The target is a DUF3343 domain-containing protein from Bacteroidota.

Target sequence: MEERRVFLFRNIHNVIQGEKAILEKGYWYQIIPVPSNISSECGMCIHIKENDYKFVKHLLETKGIAHSIEII

Starting nanobody, numbered sequentially along the chain: EVQLVESGGGLVQPGGSLRLSCAASGGTISTSWVGWFRQAPGKEREFVAAINSSIGSTAYADSVKGRFTISADNSKNTAYLQMNSLKPEDTAVYYCAKRSSGIFADWGQGTLVTVSS

Backbone model:
Amino acid sequence: MEERRVFLFRNIHNVIQGEKAILEKGYWYQIIPVPSNISSECGMCIHIKENDYKFVKHLLETKGIAHSIEII
Amino acid sequence: EVQLVESGGGLVQPGGSLRLSCAASGGTISTSWVGWFRQAPGKEREFVAAINSSIGSTAYADSVKGRFTISADNSKNTAYLQMNSLKPEDTAVYYCAKRSSGIFADWGQGTLVTVSS
């Protein structure tokens, strides 16, 4: 996969909440810094495999965890 | 850099219990997620349970919620997995793992748990 699907969050607390939800469902993930060319309220984001991102999006919506999605 | 050594695996009958230990050296476990993944023959490795003492949080796979309990003794730099109500489908090699650099990067050698009559 050449591009990386990432989830952006408003703050580190929401990153932690997102990480826990993703981990419990068994998805692969990686916490990485948000590239400087992307405007973000939090400097960390969660990289998800392209085949999984729609399921992770639904998971976060179900848990009420505010997020946005970027390709980087 | 962090070495993780699992112990406590063995043969147990369905409905039984086991307690796994993960002793860490070369780094502390209390600063990030540490926990267990498992791999049954012919299957992909799957998440089981993890604890992050720095934020007071635990995580469990749905398949083990209510049956397994993760804990840590940070003074001994050791994490524990109490496994109750064991089922044949819990049979696997259990690996201790610690998150670093944004992913679970430090792994133990594994301890075999067999649930069978």

All structures and effects described here come from computational prediction, and real binding may differ.

The first step is A50T/R99Q. The binder's A50, in CDR2, only grazes the target's L23, while R99 in CDR3 forms a salt bridge with the target's E19. The complex with this variant is predicted to be far looser than with the starting design, which remains the parent. No reliable binding pose emerges. Glutamine lacks the charge to pair with E19, a plausible cause, although the bulkier threonine could also contribute.

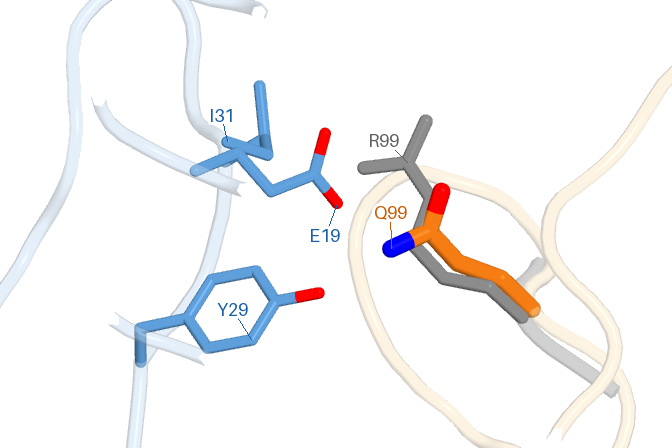
R99Q laid onto the parent's pose near target E19, Y29 and I31, with the old side chain gray, the new one orange and target residues blue. Only one of the repeated predictions is pictured each time, with dashes for its possible hydrogen bonds; the text follows the consensus of the predictions, so the two can differ.

Next comes S57G/R99I. S57, in CDR2, lightly touches the target's K20, and R99 again gives up its pairing with E19. These changes are predicted to render the binder much less potent, and they are dropped. The model cannot place the variant with confidence. Both steps remove the positive charge at 99, which points to the salt bridge, but neither tests that change alone.

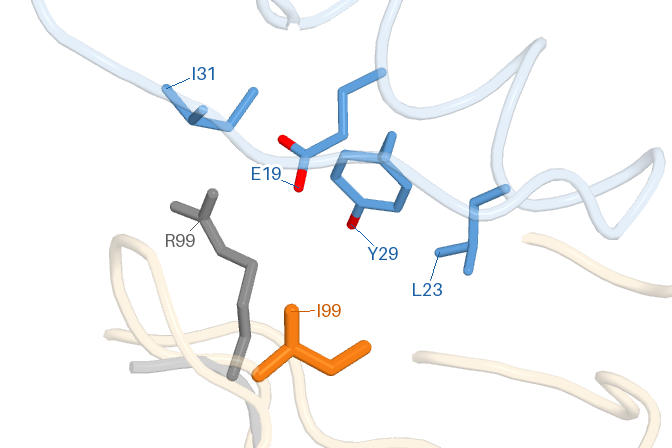
R99I laid onto the parent's pose near target E19, L23, Y29 and I31.

I103K changes a CDR3 residue that rests against the target's Q30. Once it is made, the binder is expected to grip far more loosely than the parent, which is retained. The lysine just brushes the target's W28, and the pose shifts. Binder S101 and G102 gain backbone hydrogen bonds to W28 and Y29, and A59 moves from E24 to K20. Meanwhile the framework loses Y60's backbone hydrogen bond to E24 and D62's salt bridge with K25. A charged side chain seems a poor substitute for hydrophobic packing here.

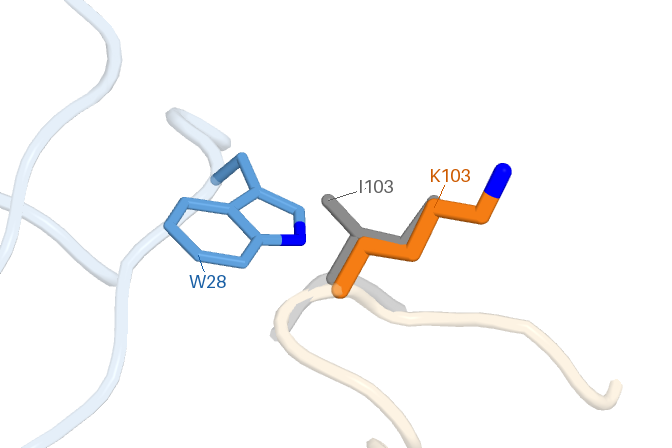
I103K beside target W28, with the old binder laid onto the new pose.

S57L replaces the serine that skims the target's K20. The resulting complex is likely tighter, by prediction, and this variant becomes the parent. The leucine makes only a glancing contact, now with the target's I16. A nonpolar side chain may suit that neighbor, but so light a touch does not fully explain the gain.

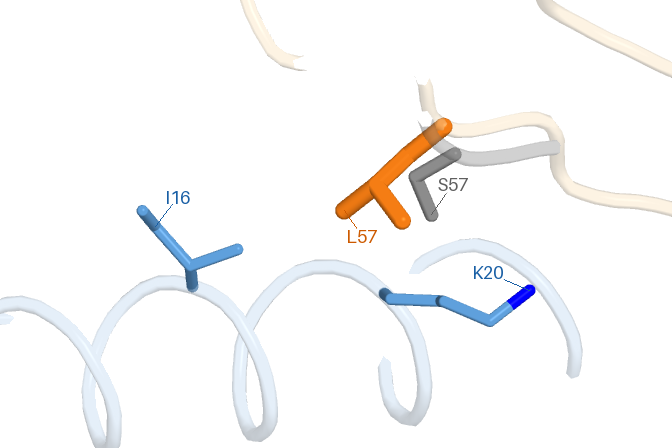
S57L with target I16 and K20.

I55G removes a nearby CDR2 side chain that, in this parent, sits at the edge of the target's I16. The change is computed to make the binder much less potent and is discarded. No dependable pose is found. The effect is larger than the faint contact would suggest. Glycine may leave the loop too flexible, as well as uncovering I16.

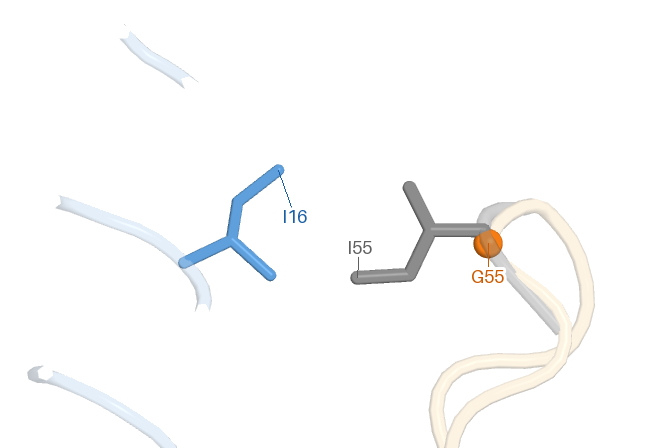
I55G laid onto the parent's pose near target I16.

The following step is W33Y/S101Y. W33, in CDR1, lies against the target's E19 and L23 and donates a hydrogen bond to E19. S101, in CDR3, has only slight contact with Q30 and I31. With both changes, the binder is expected to hold the target more tightly, and the pair is carried forward.

Y33 keeps the packing against E19 and L23 without the hydrogen bond, Y101 remains a marginal contact, and the binder's R99 gains a hydrogen bond to the target's Y29. The smaller ring at 33 may let its neighbors settle better, though the credit cannot be divided between the two changes.

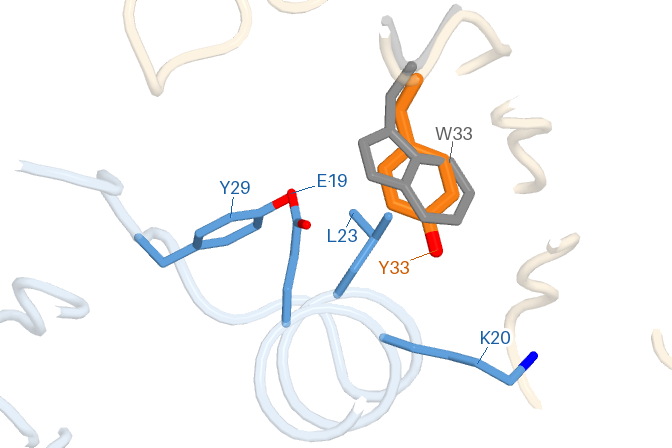
W33Y with target E19, K20, L23 and Y29.

A59K/Y101N alters a CDR2 alanine nestled against the target's L23 and E24, along with the tyrosine that brushes Q30 and I31. The modelled complex is likely far looser, so the parent stands. The prediction settles on no clear pose. Lysine might seem a natural partner for E24, but there may be no room for it where alanine already reaches the helix. The loss of Y101 could matter too.

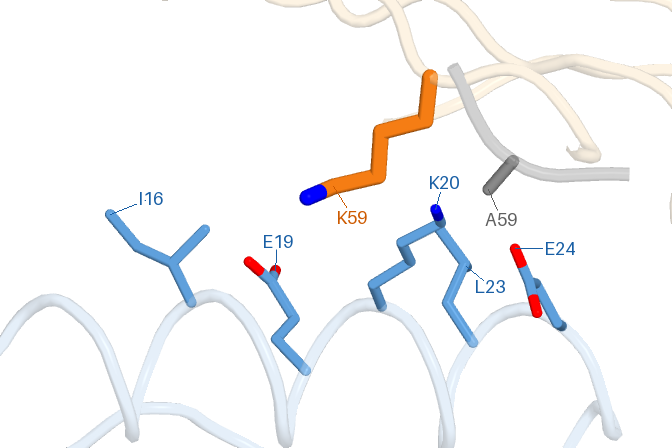
A59K with target I16, E19, K20, L23 and E24.

I55G/I103G strips away two binder side chains: I55, now packed against the target's I16, and I103, which leans on Q30. Together they are predicted to leave the binder much less potent, and neither is kept. Again there is no trustworthy pose. Since I55G alone did the same to an earlier parent, this step says little about glycine at 103.

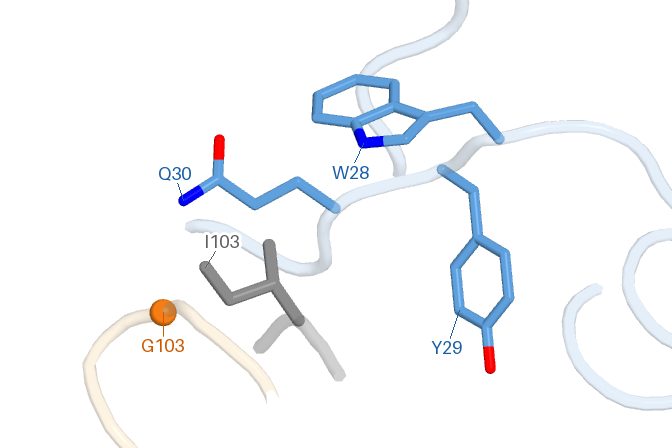
I103G laid onto the parent's pose near target W28, Y29 and Q30.

I103L swaps the isoleucine lying on the target's Q30 for its isomer. After this change the binder is expected to grip more tightly, making it the new parent. L103 reaches both W28 and Q30. Binder Y101 gains a backbone hydrogen bond to Q30 and F104 packs against Y29, although R99 loses its hydrogen bond to Y29. Leucine branches farther from the backbone than isoleucine, which probably helps it reach the tryptophan and seat CDR3 along the target's strand.

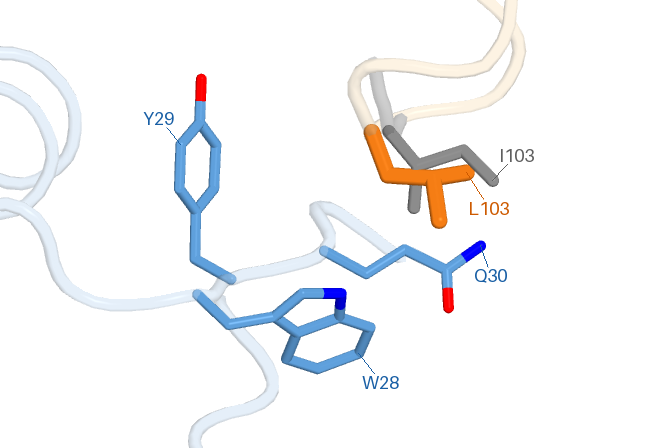
I103L with target W28, Y29 and Q30.

A59R is a single change to the alanine facing the target's L23 and E24. The predicted complex is far looser than the parent's, and alanine stays. The variant has no well-defined pose. Here position 59 alone is responsible, which strengthens the reading of A59K: a long, positive side chain probably does not fit, even with a glutamate close by.

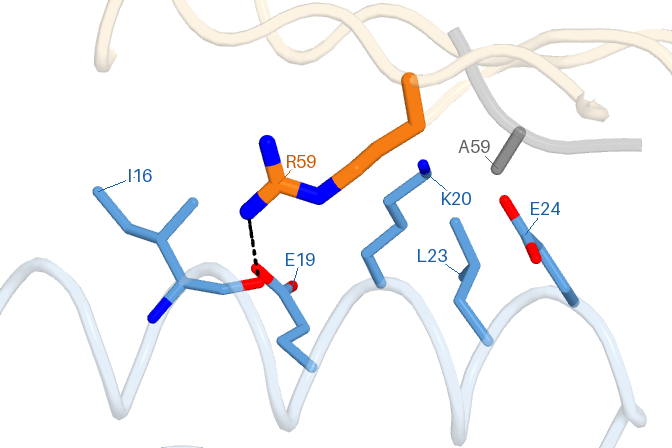
A59R with target I16, E19, K20, L23 and E24.

Y33H changes the ring that covers the target's E19 and L23. It is predicted to render the binder less potent and is not adopted. Histidine hydrogen-bonds to E19 and still packs against it, but no longer reaches L23. The binder's A59 also loses L23, while R99 and F104 lose their packing on Y29. A large ring covering L23 appears to be worth more than a hydrogen bond to E19.

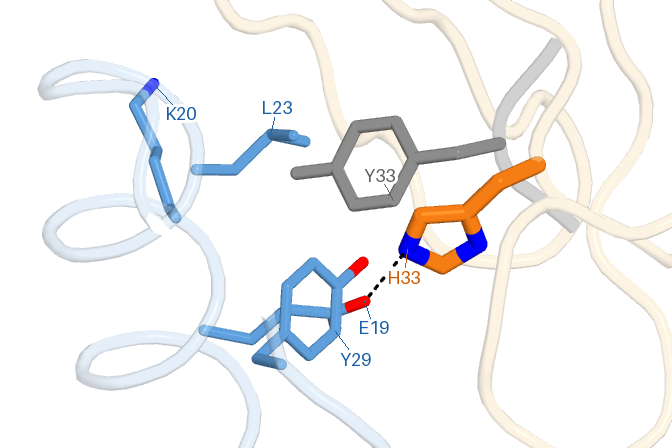
Y33H with target E19, K20, L23 and Y29.

L103D puts an acid in place of the leucine resting on the target's W28 and Q30. The binder is then expected to hold on more loosely, so the parent is unchanged. D103 hydrogen-bonds to W28, and R99 gains hydrogen bonds to Y29. However, Y101 and G102 lose their backbone bonds to Q30 and I31, and F104 comes off Y29. The new polar contacts apparently cannot make up for the lost packing and strand contacts.

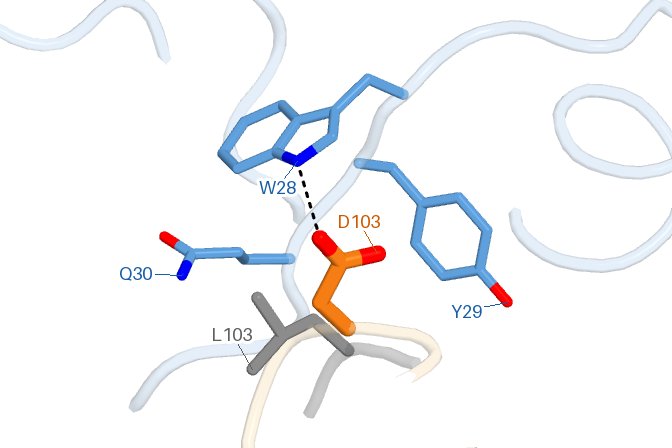
L103D with target W28, Y29 and Q30.

Y33Q/L103E replaces both the tyrosine over the target's E19 and L23 and the leucine over W28 and Q30. The complex is computed to be far looser, and the pair is set aside. No convincing pose results. Their separate effects are unknown, but the result agrees with the previous two steps, where smaller or more polar residues at these positions were unfavorable.

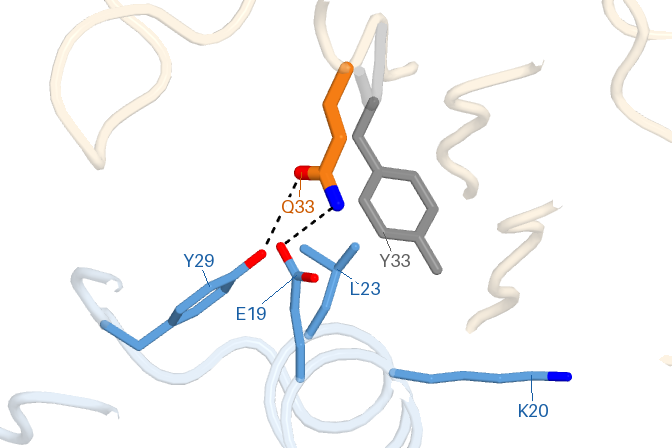
Y33Q with target E19, K20, L23 and Y29.

R99K exchanges the arginine that forms a salt bridge with the target's E19 and packs against E19 and Y29. The change leaves predicted potency about the same, and the parent keeps arginine. Lysine preserves the salt bridge while giving up the packing. Taken with the glutamine and isoleucine variants, this suggests that positive charge is the main requirement at 99.

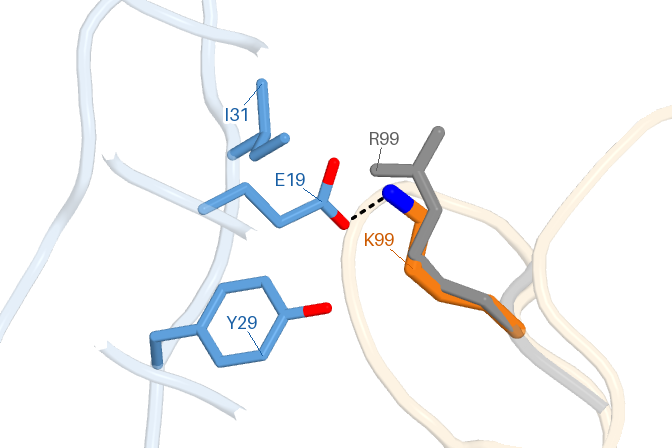
R99K with target E19, Y29 and I31.

T58R/L103I changes a CDR2 threonine whose backbone hydrogen-bonds to the target's K20, and reverts the leucine on W28 and Q30. With these changes the expected grip is looser, so the parent carries on. R58 merely grazes K20 and E24, without the backbone bond. I103 touches only Q30, and Y101 loses its backbone bond to Q30. The reversion undoes an earlier gain and might explain the result by itself, leaving the effect of arginine uncertain.

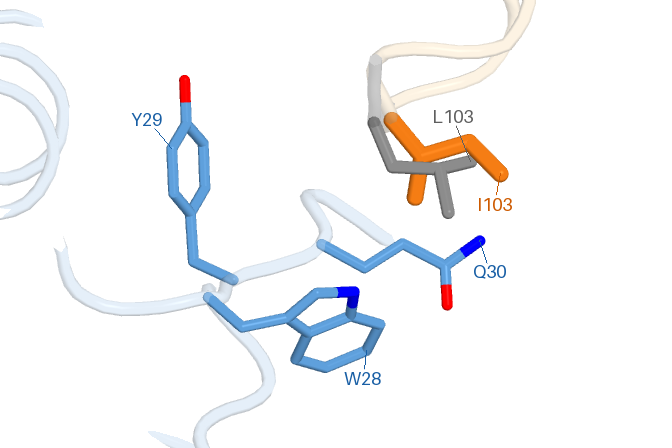
L103I with target W28, Y29 and Q30.

T58P alters only that threonine, with its backbone bond to the target's K20. The predicted complex is far looser, and threonine is retained. The model finds no credible pose. Proline restricts the backbone and has no amide hydrogen, so it may distort the stretch of CDR2 that meets the target's helix.

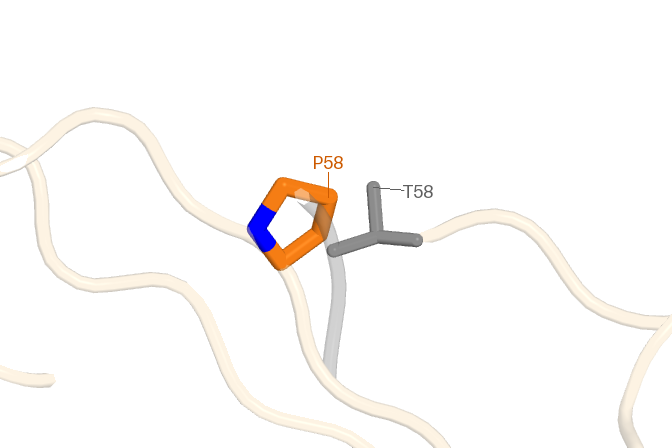
T58P, with no target residue close enough to be drawn.

L103Y offers an aromatic ring in place of the leucine against the target's W28 and Q30. The binder comes out about equally potent in the prediction, and leucine stays. Tyrosine packs against the same residues. The site seems to accept either a leucine or a ring that reaches W28, with no reward for extra bulk.

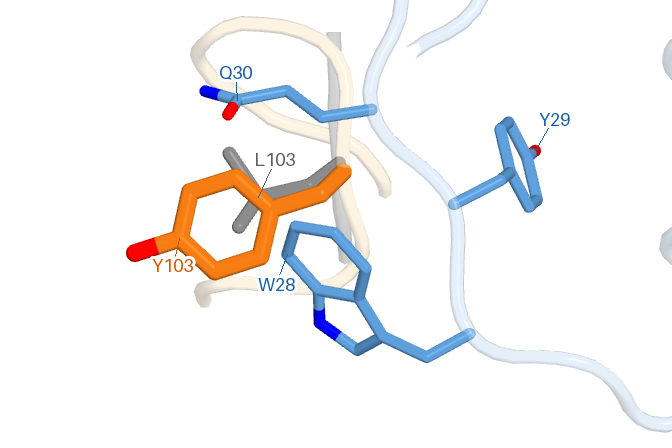
L103Y with target W28, Y29 and Q30.

S30N changes a CDR1 serine that has no consistent contact with the target. Once it is made, the binder is expected to grip about as tightly as the parent, which is kept. Asparagine makes no lasting contact either, so this position probably lies outside the interface.

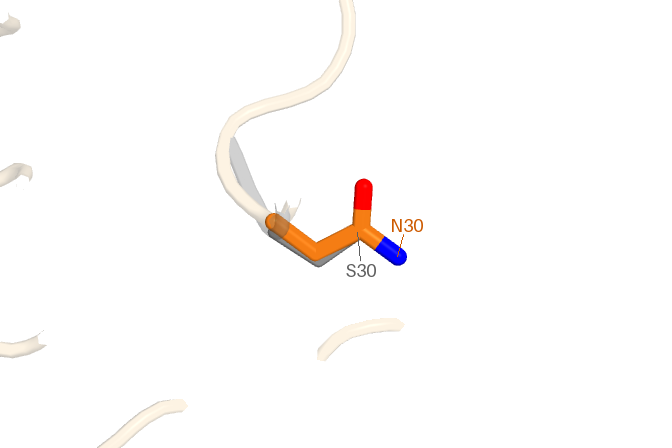
S30N, with no target residue close enough to be drawn.

I55L replaces the isoleucine packed against the target's I16. The modelled complex is likely no different in strength, and the parent remains. Leucine makes the same contact. Unlike at 103, either isomer serves, suggesting that this position needs hydrophobic bulk more than a particular shape.

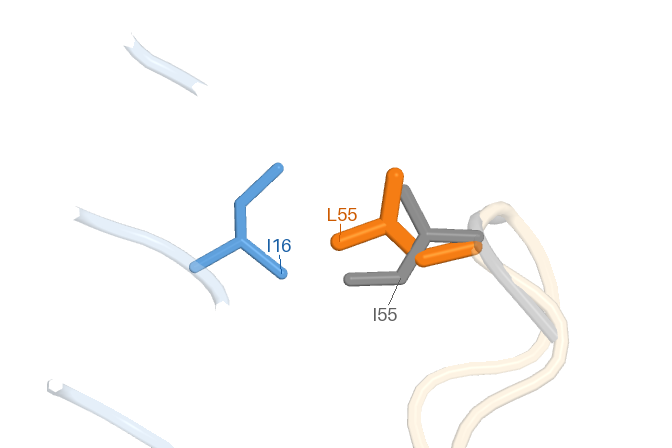
I55L with target I16.

The best design overall carries W33Y/S57L/S101Y/I103L. It has a confidently modelled interface and is predicted to bind far better than the starting nanobody.

Its sequence is: EVQLVESGGGLVQPGGSLRLSCAASGGTISTSYVGWFRQAPGKEREFVAAINSSIGLTAYADSVKGRFTISADNSKNTAYLQMNSLKPEDTAVYYCAKRSYGLFADWGQGTLVTVSS

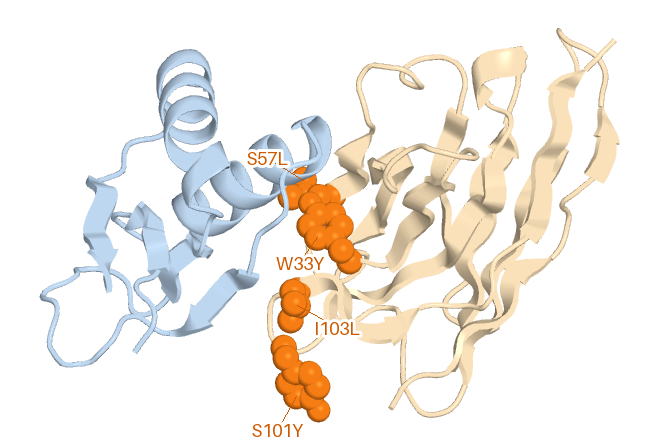
The whole final complex, with the target pale blue, the binder pale orange and the side chains that differ from the start shown as orange spheres.

The predictions favor a binder that covers the target's helix from I16 to K25 and lays CDR3 along the neighboring W28 to I31. On the helix, they favor arginine or lysine at binder position 99 to pair with E19, a large aromatic such as tyrosine at 33 over E19 and L23, and a small residue at 59 against L23 and E24. Isoleucine or leucine suits 55 beside I16, and leucine does better than serine at 57. The binder's F47 and F104 add packing around L23, D62 and K65 pair with the target's K25 and E24, and the backbones of T58 and Y60 bond to K20 and E24. Of these, only T58 was varied.

Along the strand, the predictions favor leucine or tyrosine at 103, reaching W28 and Q30, with backbone hydrogen bonds from Y101 and G102 to Q30 and I31. They argue against a charge at 103, a long basic side chain at 59, glycine at 55, proline at 58, a smaller polar residue at 33 and, probably, a neutral residue at 99. Where a new hydrogen bond comes at the cost of hydrophobic packing, they favor keeping the packing.